Q: The target is the sulfurtransferase TusA from Alphaproteobacteria: MADLEVDALGLLCPLPVLRLRKRMAPLPSGATVVLLADDPAAQIDVPHFCAEGGHEFLGVEGHAYSLRKG

The starting antibody Fv is: VH: QVQLVQSGAEVKKPGSSVKVSCKASGYNFSMDTISWVRQAPGQGLEYLGIISLFFGVGNYNEKFKGRVTITADKSTSTAYMELSSLRSEDTAVYYCAREYQSEDNPQISKMVWGQGTMVTVSS VL: DVVMTQSPLSLPVTLGQPASISCRSSQSLVFRNGNNFLYWFQQRPGQSPRRLIYKASNRDSGVPDRFSGSGSGTDFTLKISRVEAEDVGVYYCMQTWQPPLTFGQGTKLEIK

The predicted pose of the binder on its target:
Amino acid sequence: MADLEVDALGLLCPLPVLRLRKRMAPLPSGATVVLLADDPAAQIDVPHFCAEGGHEFLGVEGHAYSLRKG
Amino acid sequence: QVQLVQSGAEVKKPGSSVKVSCKASGYNFSMDTISWVRQAPGQGLEYLGIISLFFGVGNYNEKFKGRVTITADKSTSTAYMELSSLRSEDTAVYYCAREYQSEDNPQISKMVWGQGTMVTVSS
Amino acid sequence: DVVMTQSPLSLPVTLGQPASISCRSSQSLVFRNGNNFLYWFQQRPGQSPRRLIYKASNRDSGVPDRFSGSGSGTDFTLKISRVEAEDVGVYYCMQTWQPPLTFGQGTKLEIK
């Protein structure tokens, strides 16, 4: 079970990642987060967000993107 | 009104490269995605790739890995698709397309397509 | 890759009669919230594609209500309740479940 689930279904680039960033900001390092996003661009945006922000991208299953806050 | 206007038709020789432009108007180009699709004469639609304008990075259909480059210039609101090492089977109409969020209801998306660019590869 | 298979590939229809196009995916496209990542496009002769249906059953703005989409999981249908002359063209389904995005082969609708 993830420490936080961020619902961004129906939102298009860049809104899912911006919501993700805002919602996970207060979490400690090592927290697990799932983003729900059906924007096709999320397949690009989420791994890139993780790389730039120092987070670990854990993968995607359907449109549930998992990461660990760095 | 949101519009995508593409560059004109091109005739190319095998082994060369082509760069098709897609100019956007009527919206904030820097906050969006542009997809590229092609259609060989008498054939179906084939996905080439997508660029996230927010991050400036793209994802490409692996079939075209190493030959396709998708870029954008935010100052001119223009996306580009470059295909290198052209072959006769690359003869197709190339389309750009954009999906964006409705201002009235963010749960509704809208989609617009460019008019297409014919690229003919022949010796 | 997710393979999208359409049937029929050729669909002659009498004006005013219904038409039905099937699309089957090699993987389930339904997400846990019930949404299906399946789109329908229309391409009239000599024109760019136009999206008709998003997420399996939602009509795009400006699309006549004679068009409807249904289905879930791996089996999807586009229906035209009464075919009109302007409906001539090729219809494509497309999945956005998993990259690369893939289209069906197309169904050519003609008036007989």

A: All structures and outcomes here are computed, and none is confirmed by experiment.

Q: With each chain numbered sequentially, the antibody's marked H: and L: and the target's unprefixed, what does H:p.Val57Tyr/L:p.Lys55Tyr do?

A: It is predicted to bind more weakly than the start, which remains the baseline. H:Val57 originally rests against Ile44 and His48, and L:Lys55 forms a salt bridge with Asp38. The mutant cannot be placed reliably, so crowding and a lost charge pair are only possibilities, and neither mutation can be blamed alone.

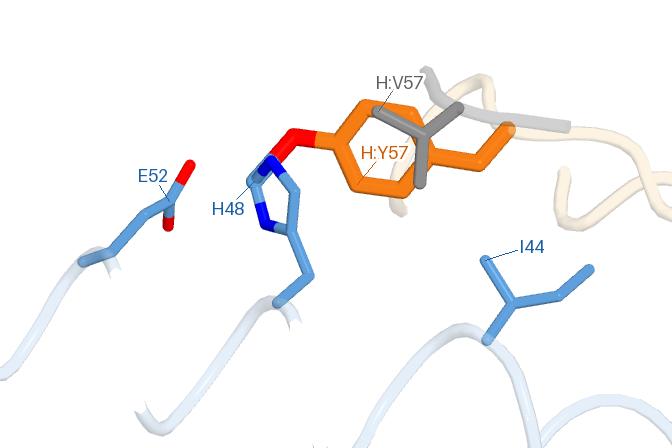
H:p.Val57Tyr beside Ile44, His48 and Glu52, with the old side chain gray, the new one orange and target residues blue. The close-ups each come from a single predicted structure, whose polar contacts are dashed; the description keeps to bonds found in a majority of the models.

Q: What about L:p.Phe31Gln?

A: It scores below the baseline. The phenylalanine lies against Leu9, Leu36 and His63, a largely nonpolar patch that a polar amide probably covers less well. The mutant gives no trustworthy structure to check this.

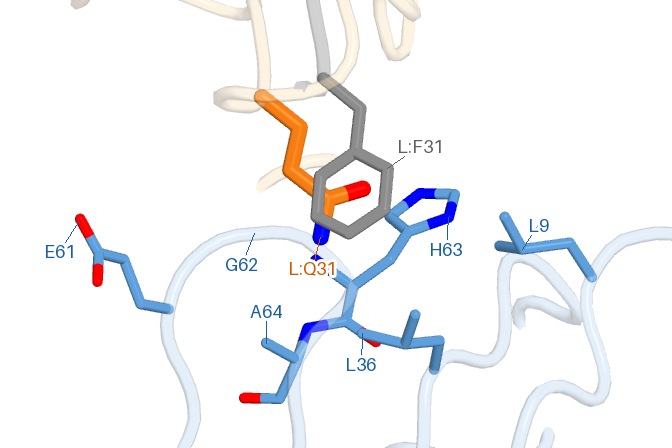
L:p.Phe31Gln among target residues including Leu9, Leu36 and His63.

Q: And H:p.Thr33Leu?

A: This is predicted to impair binding. The small threonine fits against Cys13 and Ala41. Leucine may need more room than this spot offers, though its placement is uncertain.

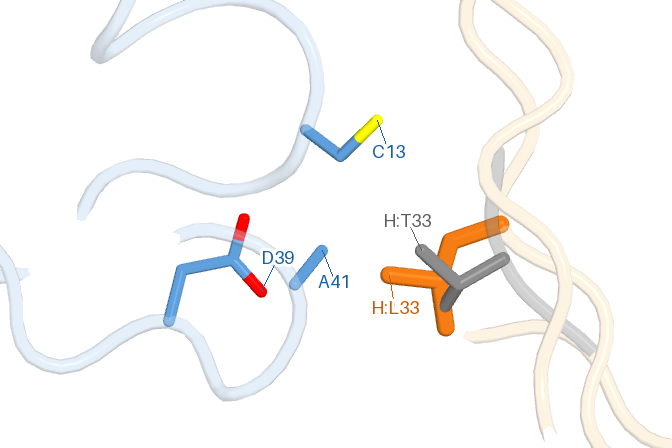
H:p.Thr33Leu with target Cys13, Asp39 and Ala41.

Q: How does H:p.Gly58Leu fare?

A: It gives a predicted loss. The glycine only grazes Ile44, and the mutant has no dependable binding geometry, so the contacts leave the loss unexplained.

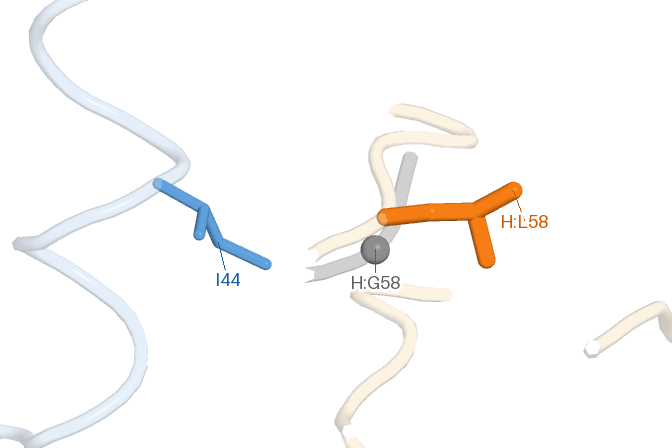
H:p.Gly58Leu near target Ile44.

Q: What happens with H:p.Ser109Pro?

A: It scores level with the baseline and is not kept. Proline settles against Leu12, which serine hardly reaches. Elsewhere, H:Ile50 gains contact with Pro40 and H:Ser52 with Ile44, while contacts with Leu9, Leu11 and Cys13 drop away, so the changes may cancel.

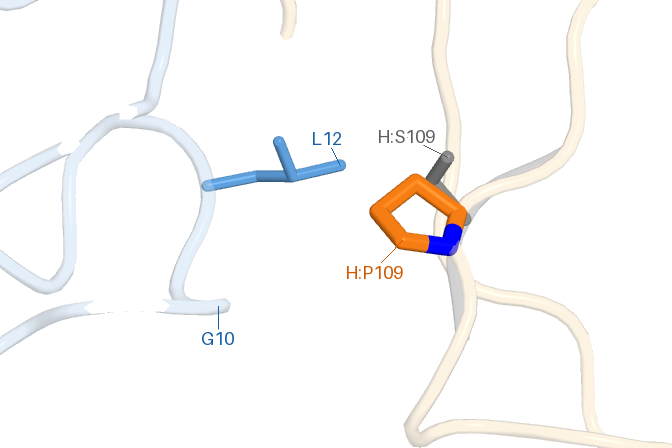
H:p.Ser109Pro with target Gly10 and Leu12.

Q: And the pair H:p.Gly58Asp/L:p.Phe37His?

A: Predicted binding is about the same, so the baseline stays. Aspartate remains at the fringe of Ile44. Histidine keeps the phenylalanine's contacts with Asp38 and His63, suggesting that another flat ring can fill that space.

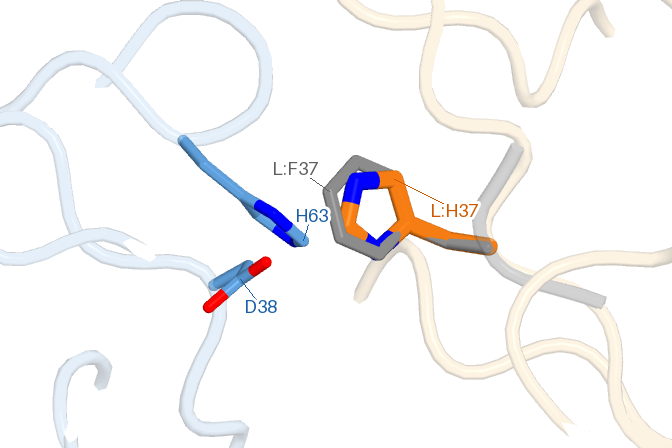
L:p.Phe37His with target Asp38 and His63.

Q: What does H:p.Phe55Arg/H:p.Pro106Leu do?

A: It scores much like the baseline and is set aside. H:Phe55 touches Val17, Asp45, His48 and Phe49. Arginine gives up Val17 and Phe49 but reaches Ile44 and forms salt bridges with Asp45 and Glu52, plausibly trading nonpolar contact for charge pairing. H:Leu106, like the proline, only skims the target.

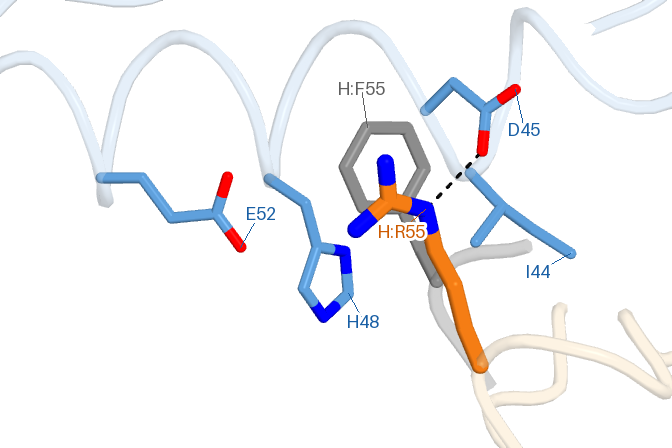
H:p.Phe55Arg with target Ile44, Asp45, His48 and Glu52, the old binder overlaid on the new pose.

Q: How about L:p.Pro99Leu?

A: It brings a large predicted gain and becomes the baseline. Proline touches Gln43; leucine keeps that contact, extends to Pro40 and makes a backbone hydrogen bond to Gln43. Replacing proline frees a backbone NH and relaxes the loop's geometry, which may let it fit this helix better. L:Trp97 also gains a backbone bond to Gln43, and H:Phe55 reaches Cys13 and Pro14. These gains apparently outweigh losing the L:Thr96 backbone bond to His63 and the H:Ile50 contact with Ile44.

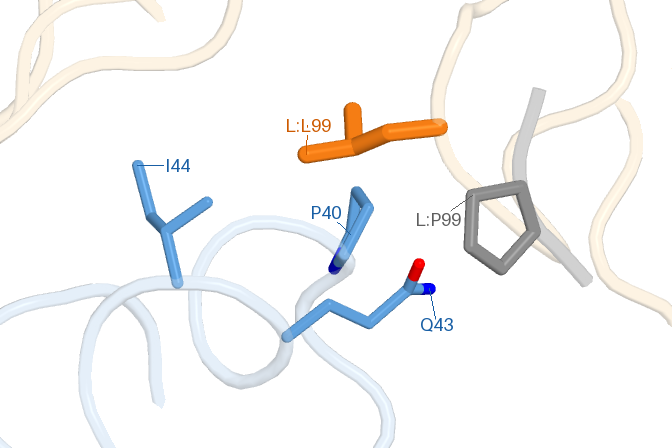
L:p.Pro99Leu with target Pro40, Gln43 and Ile44.

Q: On that baseline, what does H:p.Thr33Ile/L:p.Thr96Tyr do?

A: The design is predicted to bind more weakly and is dropped. Isoleucine adds Ala41 to the threonine's Cys13 contact. Tyrosine leans on Pro40, which L:Thr96 scarcely meets, but L:Leu101 loses its own hold there. The larger residues may disturb the existing fit, though their effects cannot be separated.

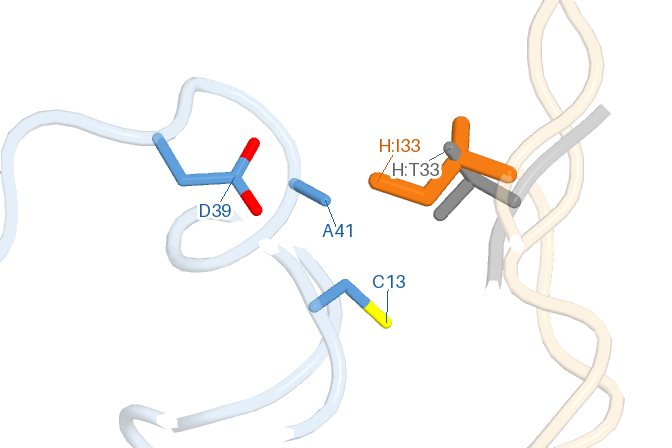
H:p.Thr33Ile with target Cys13, Asp39 and Ala41.

Q: And H:p.Gln107His?

A: Predicted binding hardly moves, and the baseline stands. Glutamine only brushes Leu9 and Gly10, and histidine makes no lasting contact, so there seems little to lose.

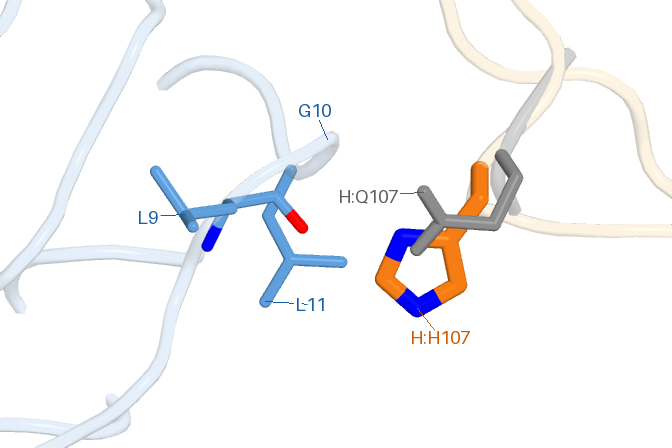
H:p.Gln107His near target Leu9, Gly10 and Leu11.

Q: What about L:p.Phe37Tyr?

A: It is predicted to bind far more tightly and is carried forward. The ring still lies against Asp38 and His63, and the added hydroxyl forms a hydrogen bond to Asp38. A carboxylate is a good acceptor, so the gain probably comes from adding this bond while preserving the ring's fit. Nearby, L:Phe31 picks up Gly62, and L:Trp97 loses a backbone bond to His63.

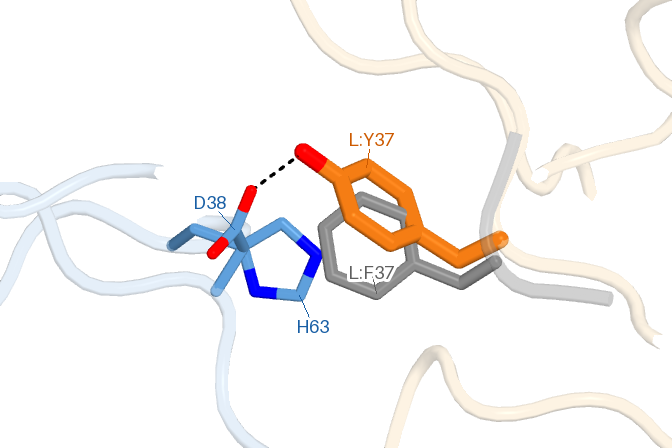
L:p.Phe37Tyr with target Asp38 and His63.

Q: How does H:p.Gln107Gly fare?

A: It scores about even with the baseline and is not adopted. Neither residue holds a stable contact with the target, consistent with this side chain contributing little.

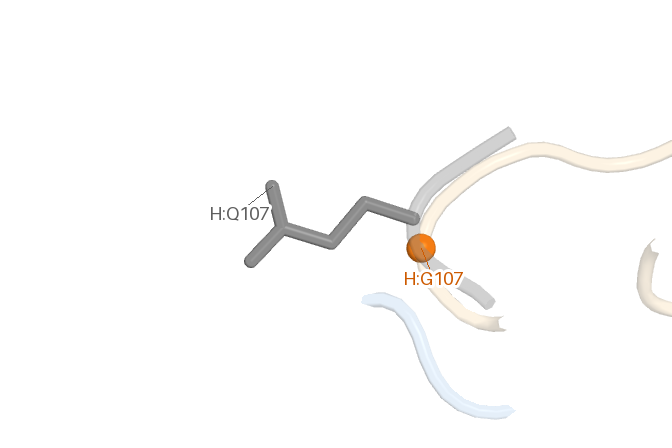
H:p.Gln107Gly, with no target residue near enough to draw.

Q: What does L:p.Trp97Ser/L:p.Gln98Thr do?

A: There is no clear predicted change, so the baseline holds. Tryptophan covers Gly62 and His63 and bonds to Gln43 through its backbone, whereas serine merely grazes His63. Threonine, however, forms a hydrogen bond to Gln43, which L:Gln98 hardly reaches, and this may compensate.

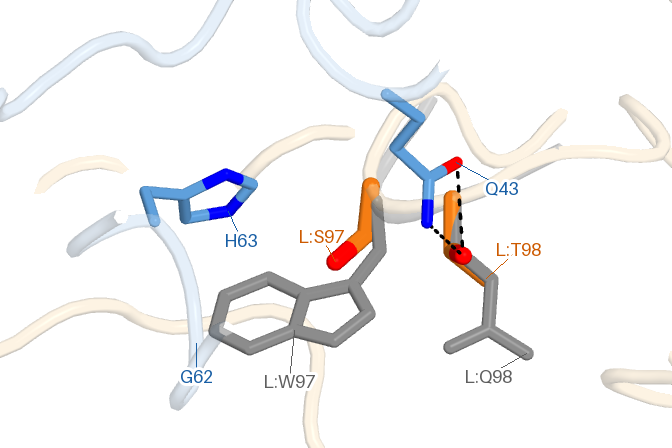
L:p.Trp97Ser/L:p.Gln98Thr with target Gln43, Gly62 and His63.

Q: And H:p.Asp32Gly/H:p.Gly58Thr?

A: This design scores above the baseline and replaces it. H:Asp32 has only a glancing contact with Cys13, while glycine bonds to it backbone to backbone. Glycine's flexibility may let the main chain approach the target loop. H:Thr58 stays as marginal to Ile44 as the residue it replaces. The new hydrogen bond is a plausible explanation, but neither mutation is assessed alone, so the credit belongs to the pair.

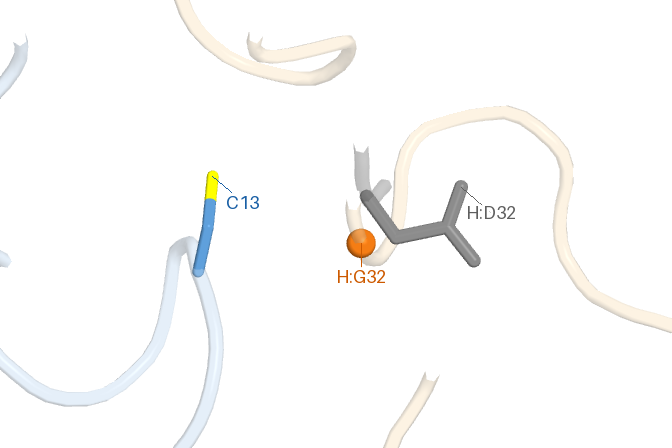
H:p.Asp32Gly beside target Cys13.

Q: What happens with L:p.Trp97Val?

A: The prediction is essentially unchanged, and tryptophan stays. Valine loses the ring's contacts with Gly62 and His63 but keeps the backbone bond to Gln43, suggesting the large ring is dispensable. Elsewhere, L:Lys55 gains a salt bridge with Asp38, and L:Thr96 meets Pro40 in place of L:Leu99 and L:Leu101.

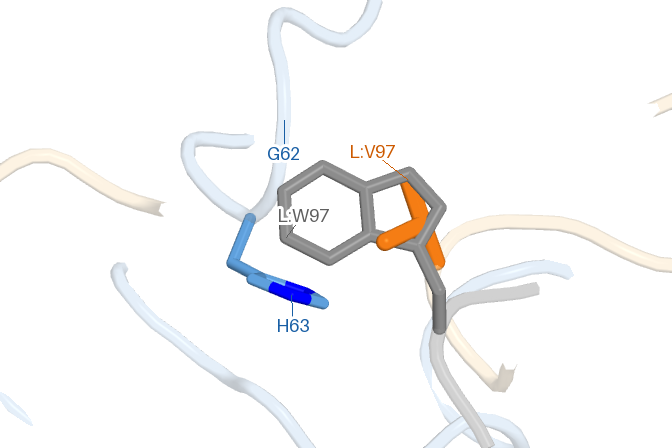
L:p.Trp97Val with target Gly62 and His63.

Q: How about H:p.Val57Gln?

A: It scores on a par with the baseline and is not retained. Glutamine keeps the valine's contacts with Ile44 and His48 and adds a hydrogen bond to His48. That bond may only repay the cost of ordering a flexible amide and stripping away its water.

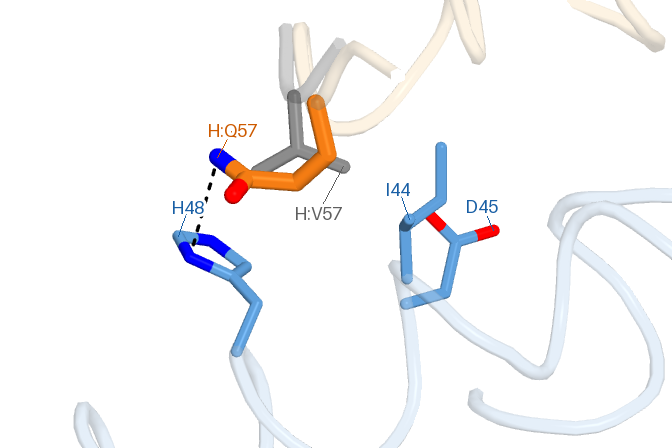
H:p.Val57Gln with target Ile44, Asp45 and His48.

Q: And L:p.Gln98Leu?

A: It is predicted to be neutral, leaving the baseline in place. Both side chains only skim Gln43. The salt bridge between L:Lys55 and Asp38 appears here too, without evident benefit.

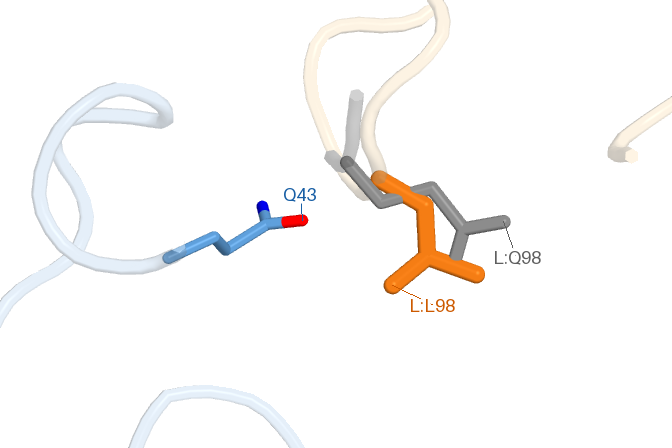
L:p.Gln98Leu near target Gln43.

Q: Which design ranks highest overall?

A: The one carrying H:p.Asp32Gly/H:p.Gly58Thr/L:p.Phe37Tyr/L:p.Pro99Leu. It is predicted to bind far more tightly than the start, with a confidently modelled interface. Its sequence is: VH: QVQLVQSGAEVKKPGSSVKVSCKASGYNFSMGTISWVRQAPGQGLEYLGIISLFFGVTNYNEKFKGRVTITADKSTSTAYMELSSLRSEDTAVYYCAREYQSEDNPQISKMVWGQGTMVTVSS VL: DVVMTQSPLSLPVTLGQPASISCRSSQSLVFRNGNNYLYWFQQRPGQSPRRLIYKASNRDSGVPDRFSGSGSGTDFTLKISRVEAEDVGVYYCMQTWQLPLTFGQGTKLEIK

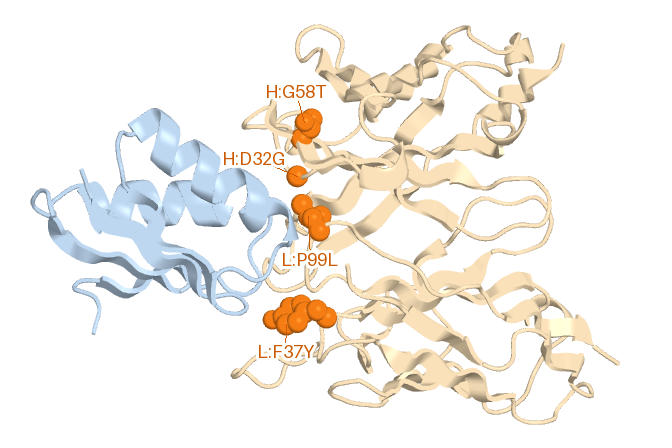
The whole final complex, with the target pale blue, the binder pale orange and side chains that differ from the start as orange spheres.

Q: What does this target want from a binder?

A: The predictions most clearly favor leucine at L:99, offering a nonpolar side chain to Pro40 and a backbone bond to Gln43, and tyrosine at L:37, combining a ring against His63 with a hydroxyl for Asp38. They also favor glycine at H:32, close to the Cys13 backbone, together with threonine at H:58.

Around these, the modelled interface rests on nonpolar side chains: L:Phe31 against Leu9 and His63, and H:Met31, H:Phe54 and H:Phe55 over the stretch from Pro14 to Leu18. Polar partners complete it, with H:Ser52 bonding to Asp45, H:Gln101 to the backbone of Gly10 and Leu12, and L:Arg32 pairing with Glu5. Most of these are never varied, so their importance is inferred from contacts. L:97, L:98 and H:107 tolerate the replacements tried, and H:57 accepts valine or glutamine.

The predictions argue against glutamine at L:31 and leucine at H:33 or H:58. They also disfavor tyrosines at H:57 and L:55 together, and isoleucine at H:33 combined with tyrosine at L:96. Extra bulk or an extra polar bond does not by itself ensure a predicted gain; the favored designs add hydrogen bonds while largely preserving the surrounding fit.